# Side-chain swaps in a nanobody against a Rhodobacterales lysozyme inhibitor

A loop phenylalanine with an aspartate beside it sums up this site, where aromatic rings lie among acidic side chains. The target is a lysozyme inhibitor from Rhodobacterales, possibly one domain of the full protein, and the binder is a 125-residue nanobody. Nothing here is measured in a lab: both the structures and the outcomes are computed.

Target sequence: MRVLLMSLLALPLPLPALASDYSCNFSKECYEDEACAASDFTVEVRSGEDKMVTDFGTFPILAKRDEPDVLTVFVHSEGAVYLLSAGPRAARFTAHVTQGPQSITYLGLCEKVG

Starting nanobody: QVQLVESGGGLVQAGGSLRLSCAASGSTNNFGLMGWYRQAPGKQRELVAAINSKGSTDYADSVKGRFTISRGNAKNTVYLQMNSLSVEDTAVYYCAAGFGPDGSYPGRERLYAYWGQGTQVTVSS

Co-folded model of the target and the binder:
Amino acid sequence: MRVLLMSLLALPLPLPALASDYSCNFSKECYEDEACAASDFTVEVRSGEDKMVTDFGTFPILAKRDEPDVLTVFVHSEGAVYLLSAGPRAARFTAHVTQGPQSITYLGLCEKVG
Amino acid sequence: QVQLVESGGGLVQAGGSLRLSCAASGSTNNFGLMGWYRQAPGKQRELVAAINSKGSTDYADSVKGRFTISRGNAKNTVYLQMNSLSVEDTAVYYCAAGFGPDGSYPGRERLYAYWGQGTQVTVSS
Repeated sequence: MRVLLMSLLALPLPLPALASDYSCNFSKECYEDEACAASDFTVEVRSGEDKMVTDFGTFPILAKRDEPDVLTVFVHSEGAVYLLSAGPRAARFTAHVTQGPQSITYLGLCEKVG
Repeated sequence: QVQLVESGGGLVQAGGSLRLSCAASGSTNNFGLMGWYRQAPGKQRELVAAINSKGSTDYADSVKGRFTISRGNAKNTVYLQMNSLSVEDTAVYYCAAGFGPDGSYPGRERLYAYWGQGTQVTVSS
């Protein structure tokens, strides 16, 4: 009598990607075709809560693209839409102001927190 | 609808002081940018003072040291303290607000989406 021992090989299940929070500082502001100037614009991305926190409000994240090296979030607010991308060496925040319309791009860095 | 209401204008003697107030209603969000512009007869509207959501301020060169902009405790409220007034300060003063970035660029009138009706300031000698 051959006893077949079925060894269940536990394949490692991929862990779900943990939502990361980011603290971002945008030190340059580029308005339309004007020369860029210094800024001190701070944004917190609470990816797990689907919130973007700024000095002028807290906004729900309407869409996000969570890639291994870059998180991109899309946010709608009164009077503007915002696109933020946080990468390992650079971050970008773009505002499309519906009045006009007009655009503002912010250049900076994000750090993963928590 | 967003409405900006100015108060505190009037007639004042040269060397005197006035305090302008502005409150915005009809928005669920804080304005990132609030400021004061003025227009004298026959002149273009010009920036007086702007304040961003962090409390950073910018002033026209002609008012530095005499005027102070501040945010109030109430949501979307801004004040302009005007000291050492001269006849050259006579104008209609407009409160303005926008959802845009900080006040690093006080000359960016185009970012101000909402404007008050204005309050007259008259400085007599």

Residues are numbered sequentially along each chain, not by an antibody scheme. Every swap is in the binder, and each design is built on and compared with the baseline, the best design so far. At the start, the binder's CDR1 loop meets target Glu78, CDR2 lies against target Asp40, Thr42 and Asp55, and the long CDR3 supplies the remaining contacts.

Design 1. Asparagine 29 to aspartate, in CDR1, leaves predicted affinity about the same. The asparagine only grazes target Phe59 and Glu78. The aspartate rests against that glutamate, bringing like charges together, so closer packing may be offset by repulsion. The baseline stays as it is.

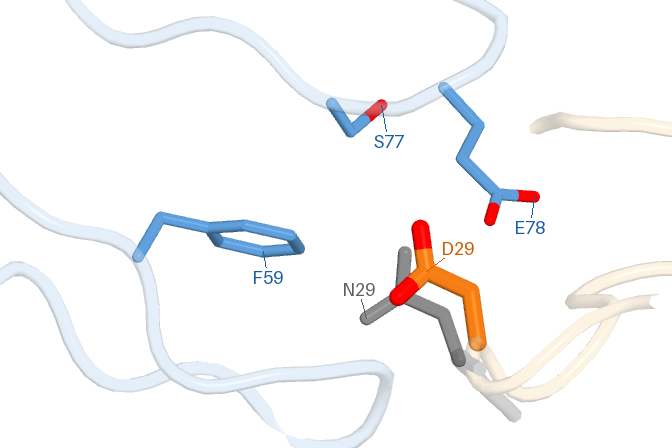
Asparagine 29 to aspartate near target Phe59, Ser77 and Glu78, with the old side chain gray, the new one orange and target residues blue. Dashes in these pictures mark polar contacts in a single prediction; only those that persist from model to model count as bonds in the text.

Design 2. With arginine 108 to asparagine, in CDR3, predicted affinity is lower. The arginine forms salt bridges with target Glu29 and Glu34 and lies against target Tyr31. The variant has no reliable pose, so its contacts are unknown, but a short, neutral amide probably lacks the reach and charge that suit this acidic patch.

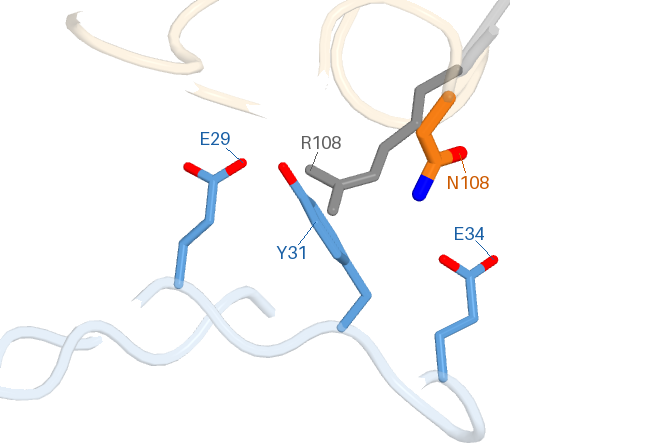
Arginine 108 to asparagine, with target Glu29, Tyr31 and Glu34.

Design 3. Serine 27 to arginine and tyrosine 105 to asparagine together lower predicted affinity. In the baseline, Ser27 of CDR1 hydrogen-bonds to target Glu78, and Tyr105 of CDR3 rests on target Ala37. The variant cannot be placed with confidence, and either swap could be responsible.

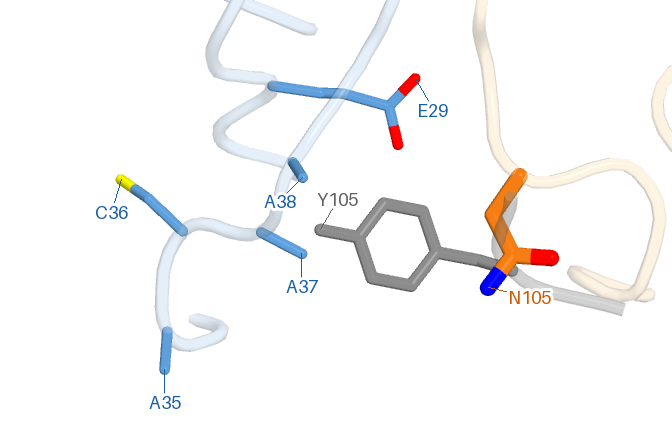
Tyrosine 105 to asparagine, laid onto the earlier design's pose, near target Glu29, Ala37 and Ala38.

Design 4. For tyrosine 105 to lysine alone, predicted affinity is higher. The ring's contact with target Ala37 gives way to a faint approach to target Glu29 and Glu34. No salt bridge forms, though a positive charge may suit this acidic neighborhood. The benefit could also be indirect: the backbones of binder Ser104 and Tyr112 gain hydrogen bonds to target Glu29 and Gln99 respectively, and binder Pro101 meets target Ala95. This design becomes the baseline.

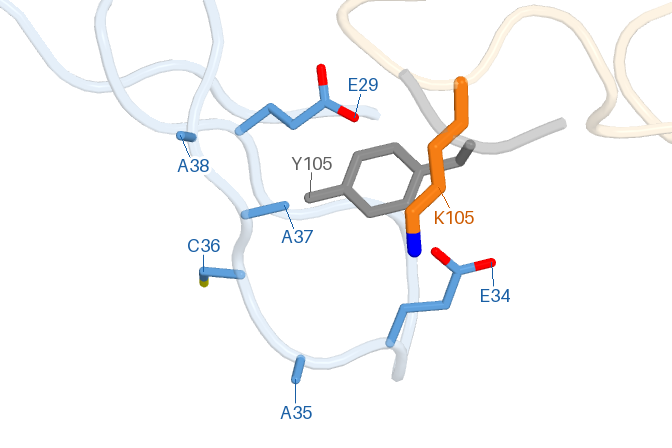
Tyrosine 105 to lysine beside target Glu29, Glu34 and Ala37.

Design 5. Asparagine 30 to tryptophan, serine 53 to lysine, glycine 100 to phenylalanine and arginine 110 to threonine give lower predicted affinity. The tryptophan skims target Phe56 just as the asparagine does, and the lysine adds a hydrogen bond to the backbone of target Asp55. Binder Phe100 reaches target Ala95 and Val97 but lacks the glycine's backbone bond to target Tyr82. Binder Thr110 still bonds to target Gln102, without the arginine's salt bridge to target Glu32. The pose shifts and other CDR3 packing is lost, possibly to accommodate the added bulk.

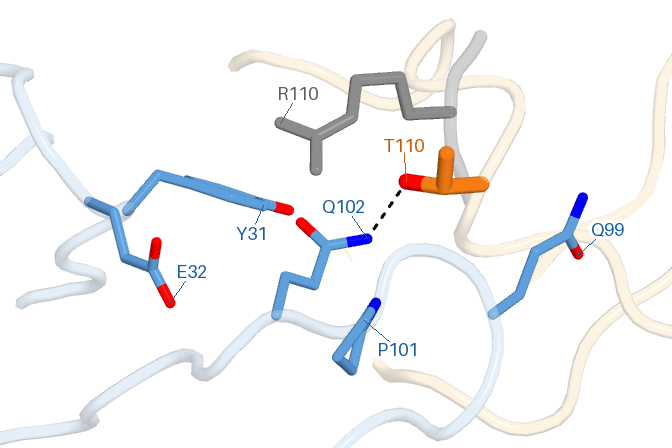
Arginine 110 to threonine, with target Glu32, Gln99 and Gln102.

Design 6. Serine 53 to threonine, phenylalanine 99 to valine, glycine 103 to alanine and tyrosine 112 to arginine come together, and predicted affinity is lower. The valine sits against target Gly79 and Val97, whereas the ring lies on target Glu78. The threonine loosens contact with target Asp55, and the other two positions lose backbone hydrogen bonds to target Tyr106 and Gln99. The binder shifts, and its Lys54 loses the salt bridge to target Asp40, so the cost appears to be spread across two loops.

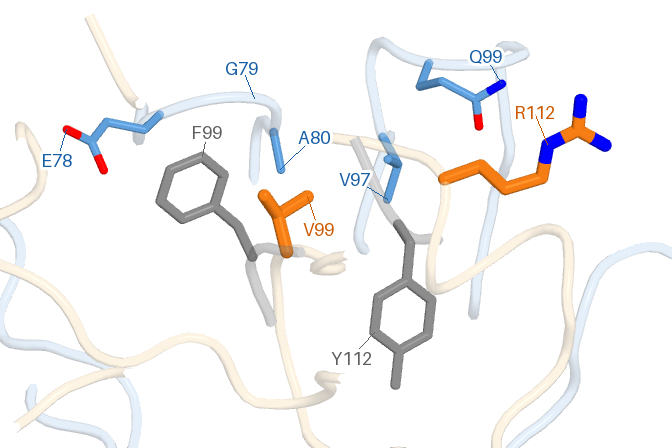
Phenylalanine 99 to valine and tyrosine 112 to arginine, near target Glu78, Gly79, Val97 and Gln99.

Design 7. Asparagine 29 to phenylalanine, aspartate 102 to threonine, glycine 103 to serine and lysine 105 to tyrosine give higher predicted affinity. The phenylalanine trades a hydrogen bond to target Glu78 for packing against it. A backbone bond to target Tyr106 passes from binder position 103 to the new threonine, while the serine bonds to target Glu29. The restored tyrosine lies on target Glu29 and Ala37 and bonds to the backbone of target Ala38, and binder Ser104 gains bonds to target Ser39 and Asp40. Neutral hydroxyls plausibly suit this acidic surface better than an aspartate does, although no swap is isolated. All four carry into the new baseline.

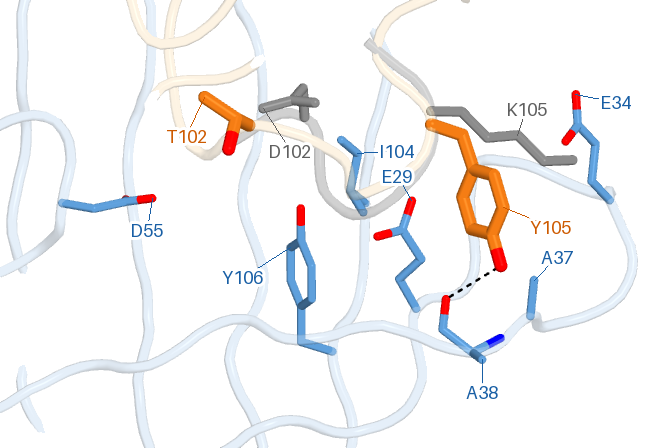
Aspartate 102 to threonine and lysine 105 to tyrosine, with target Glu29, Ala37, Ala38 and Tyr106.

Design 8. After phenylalanine 99 to leucine and arginine 108 to proline, predicted affinity is far lower. In the baseline, the ring covers target Glu78 and Gly79, and the arginine pairs with target Glu29 and Glu34. No trustworthy pose emerges for the variant. Proline removes the charge and constrains the backbone, and design 2 makes that position the likelier cause.

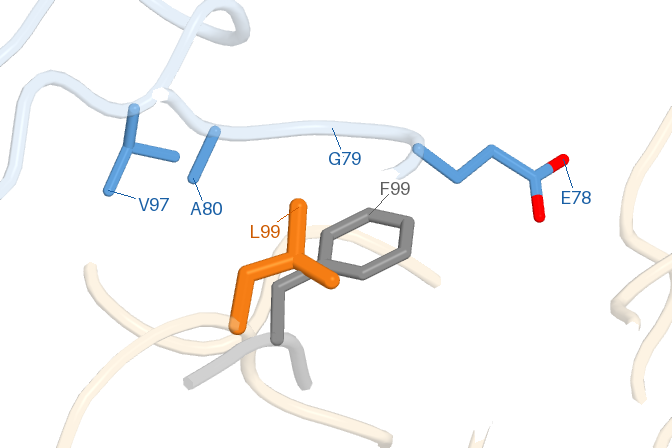
Phenylalanine 99 to leucine beside target Glu78, Gly79, Ala80 and Val97.

Design 9. After glycine 32 to proline and glycine 100 to threonine, predicted affinity is far higher. Both glycines make only marginal contact, whereas the proline in CDR1 presses on target Phe56 and the threonine in CDR3 on target Ile104. The pose shifts: binder Ser27 and Thr28 gain hydrogen bonds to target Glu78, while binder Lys54 gives up its salt bridge to target Asp40. These compact side chains probably fill space beside hydrophobic residues and may stiffen their loops, but their shares cannot be separated. The baseline now includes both.

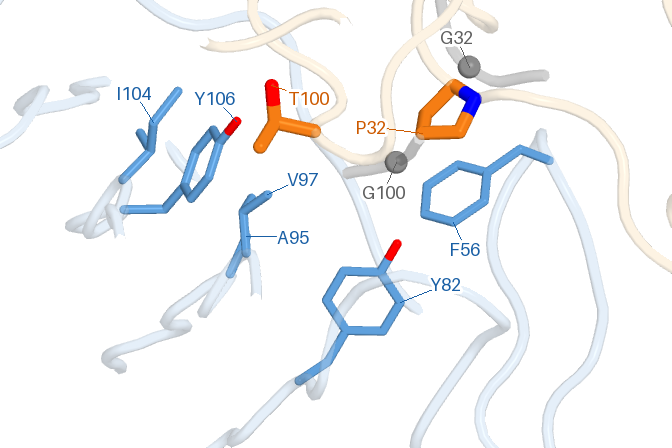
Glycine 100 to threonine and glycine 32 to proline, with target Phe56, Tyr82 and Ile104.

Design 10. Serine 53 to tyrosine with alanine 113 to histidine lowers predicted affinity. The tyrosine keeps the serine's contacts with target Asp55 and Phe56 and adds target Phe41, while the histidine stays at the fringe near target Gln99. However, binder Asn52 loses its bond to target Asp40, and binder Lys54 its polar links to target Thr42 and Asp55. A large ring between them may unsettle CDR2.

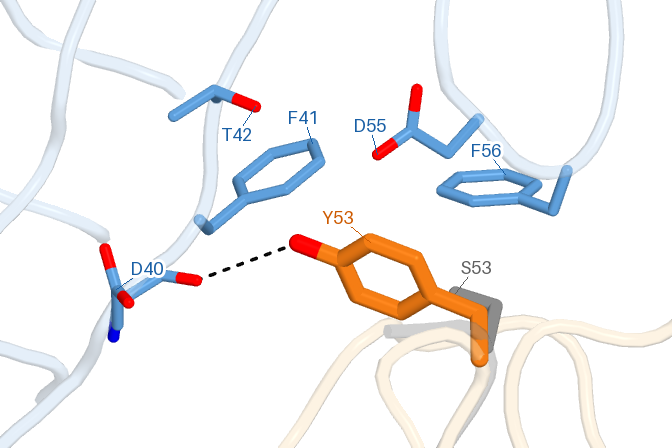
Serine 53 to tyrosine among target Asp40, Phe41, Asp55 and Phe56.

Design 11. Asparagine 30 to arginine and proline 101 to asparagine leave predicted affinity essentially unchanged. The arginine stays against target Phe56 but loses the backbone bond to it. Binder Asn101 also touches that ring, and exchanges the proline's packing on target Phe41 and Tyr106 for a backbone bond to the latter. Several backbone bonds disappear elsewhere, so the contacts do not readily explain the tie. Neither swap is kept.

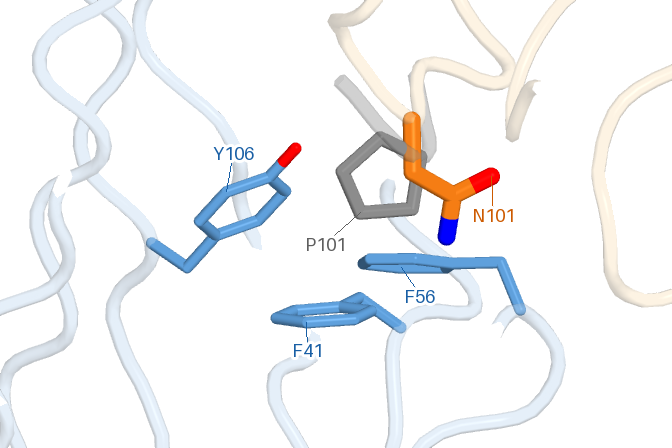
Proline 101 to asparagine, with target Phe41, Phe56 and Tyr106.

Design 12. With asparagine 52 to threonine, serine 53 to isoleucine, threonine 100 to proline and proline 101 to phenylalanine, predicted affinity is lower. Binder Thr52 loses the asparagine's hydrogen bond to target Asp40 and finds no lasting partner. The other three keep much of the earlier packing, and the new proline adds target Val97. Backbone bonds from binder Thr28 to target Glu78 and from binder Phe99 to target Tyr82 vanish, suggesting that the extra hydrophobic surface does not repay the lost polar contacts.

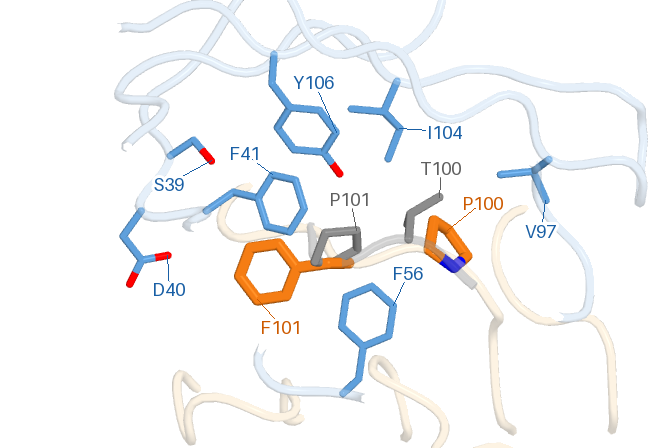
Proline 101 to phenylalanine and threonine 100 to proline, near target Phe41, Phe56, Val97 and Ile104.

Design 13. Proline 32 to isoleucine, serine 104 to methionine, arginine 108 to asparagine and arginine 110 to serine send predicted affinity far lower. The isoleucine still meets target Phe56, and binder Ser110 keeps the backbone bond to target Gln102. The methionine touches target Ala37 but lacks the serine's bond to target Ala38. Binder Asn108 loses the salt bridge to target Glu34 and hardly reaches target Tyr31. That swap is harmful alone in design 2, so it probably contributes here.

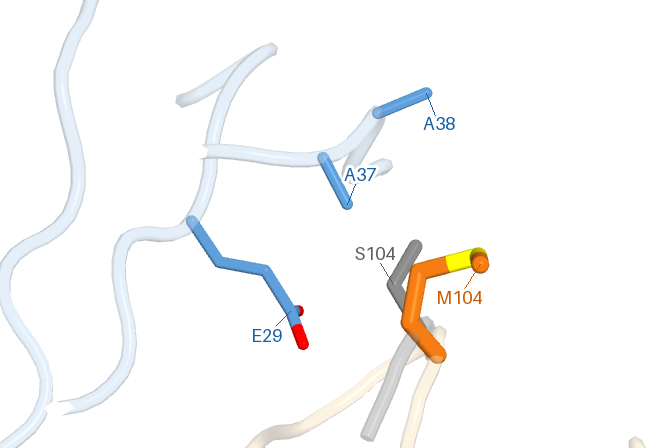
Serine 104 to methionine beside target Glu29, Ala37 and Ala38.

Design 14. The swaps are asparagine 30 to arginine, serine 53 to valine, arginine 108 to proline and leucine 111 to valine, and predicted affinity is much lower. The first two preserve packing on target Phe56. The proline touches target Tyr31 and Glu34 but cannot form a salt bridge. Binder Leu111 spans target Tyr31, Gln102 and Ile104, of which the shorter valine reaches only the tyrosine. Lost charge and reach in CDR3 are plausible causes.

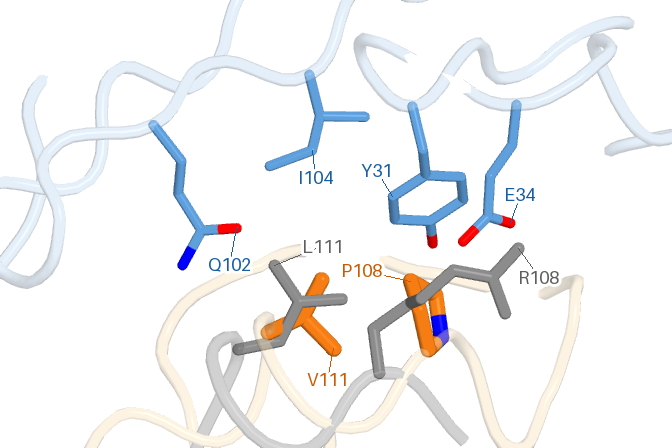
Leucine 111 to valine and arginine 108 to proline, with target Tyr31, Glu34, Gln102 and Ile104.

Design 15. Asparagine 52 to valine, phenylalanine 99 to glycine, serine 104 to leucine and tyrosine 112 to arginine yield far lower predicted affinity. The valine loses the bond to target Asp40, and the leucine loses those to target Glu29 and Ala38. The glycine retains a backbone bond to target Tyr82 but none of the ring's packing on target Glu78, Gly79 and Ala80. The arginine meets target Gln102, and the pose shifts, perhaps because several separate footholds weaken at once.

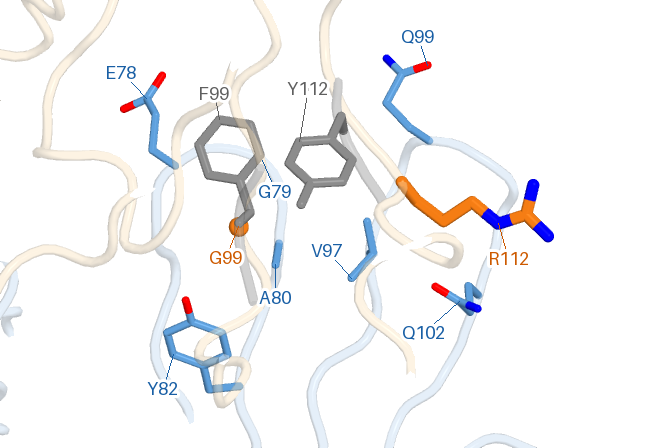
Phenylalanine 99 to glycine and tyrosine 112 to arginine, near target Glu78, Tyr82, Gln99 and Gln102.

Design 16. Phenylalanine 29 to tyrosine makes little difference to predicted affinity. Either ring lies against target Phe59 and Ser77, and the added hydroxyl gains no hydrogen bond, so it appears to be merely tolerated. The baseline keeps phenylalanine.

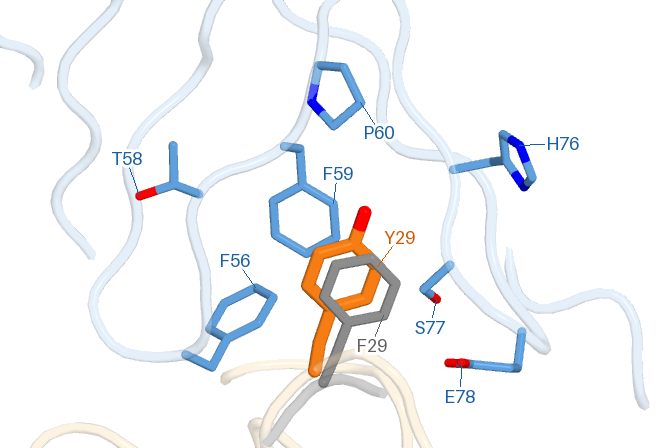
Phenylalanine 29 to tyrosine beside target Phe59, Ser77 and Glu78.

Design 17. With asparagine 30 to arginine and phenylalanine 99 to aspartate, predicted affinity holds about level. The arginine keeps the contacts with target Phe56 and adds a bond to the backbone of target Asp55. The aspartate covers less surface than the ring, but bonds to the backbone of target Gly79 and preserves the link to target Tyr82. In CDR2, Asn52 loses its bond to target Asp40, while binder Lys54 lets go of target Thr42 and moves its salt bridge from target Asp55 to Asp40. Gains and losses may cancel, and the baseline stands.

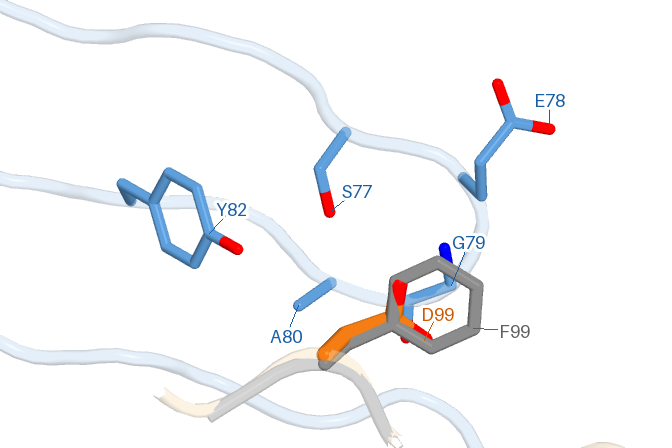
Phenylalanine 99 to aspartate, with target Glu78, Gly79, Ala80 and Tyr82.

Design 18. Arginine 108 to tyrosine plus tyrosine 112 to arginine makes predicted affinity far lower. The new tyrosine has no stable contact, leaving target Tyr31 and Glu34 behind. The new arginine lies along target Gln99, Gly100 and Gln102 without forming a salt bridge. Net charge is unchanged, which suggests that the placement of the positive charge is what counts, although CDR2 also loses contacts.

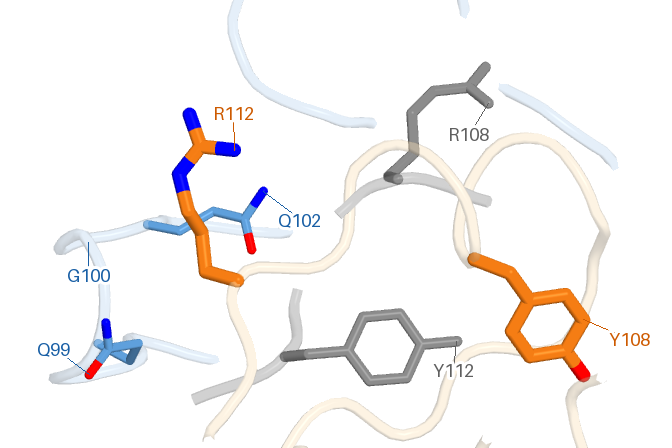
Tyrosine 112 to arginine and arginine 108 to tyrosine, with the old binder laid onto the new pose and target Gln99, Gly100 and Gln102 drawn.

Design 19. For phenylalanine 99 to tyrosine and threonine 102 to glutamine, predicted affinity is lower. The tyrosine leaves target Glu78, adds target Ser77 and Val97, and bonds to the backbone of target Gly79. The glutamine touches target Phe41 but loses the threonine's hydrogen bond to target Glu29. That loss may matter, but contacts also rearrange around CDR2, and they do not settle the cause.

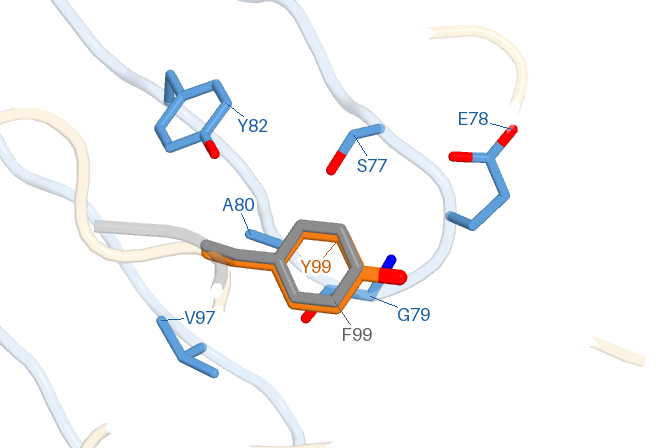
Phenylalanine 99 to tyrosine among target Ser77, Gly79, Tyr82 and Val97.

The best of the series is design 9, with a confidently modelled interface and far higher predicted affinity than the start. It carries asparagine 29 to phenylalanine, glycine 32 to proline, glycine 100 to threonine, aspartate 102 to threonine and glycine 103 to serine. Position 105 is tyrosine, as in the start.

Final nanobody: QVQLVESGGGLVQAGGSLRLSCAASGSTFNFPLMGWYRQAPGKQRELVAAINSKGSTDYADSVKGRFTISRGNAKNTVYLQMNSLSVEDTAVYYCAAGFTPTSSYPGRERLYAYWGQGTQVTVSS

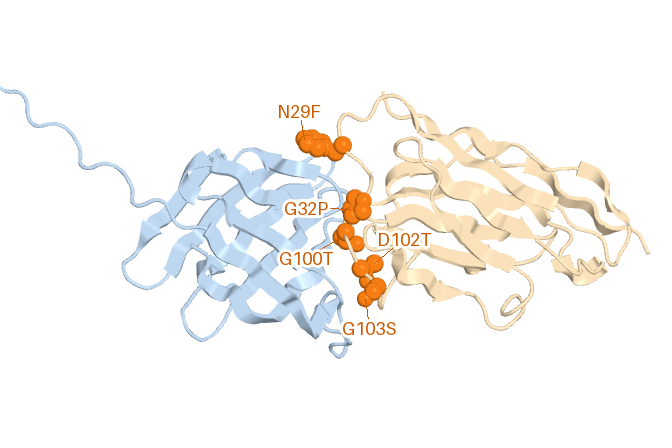
The whole final complex, with the target pale blue, the binder pale orange and the side chains that differ from the start as orange spheres.

The predictions most clearly favor arginine at binder position 108, lying on target Tyr31 and pairing with target Glu34. Every design that replaces it fares worse, including the one that changes nothing else. Nearby, the best design uses Leu111 to span target Tyr31 and Ile104, and the backbone of binder Arg110 to hold target Gln102.

They also favor compact side chains over glycine at binder positions 32 and 100, with proline against target Phe56 and threonine against target Ile104. Small, neutral hydroxyl residues at binder positions 102 to 104 suit the surface around target Glu29. Both preferences rest on grouped swaps. Binder Tyr105 is well connected in the final pose, although lysine does better in the starting context. Either phenylalanine or tyrosine serves at binder position 29, and positions 30, 99 and 101 tolerate some polar replacements.

The predictions argue against moving the positive charge away from binder position 108. With less certainty, since these swaps never appear alone, they also disfavor enlarging the binder's Ser53, replacing Asn52, making Ser104 hydrophobic, shortening Leu111 or putting arginine at position 112.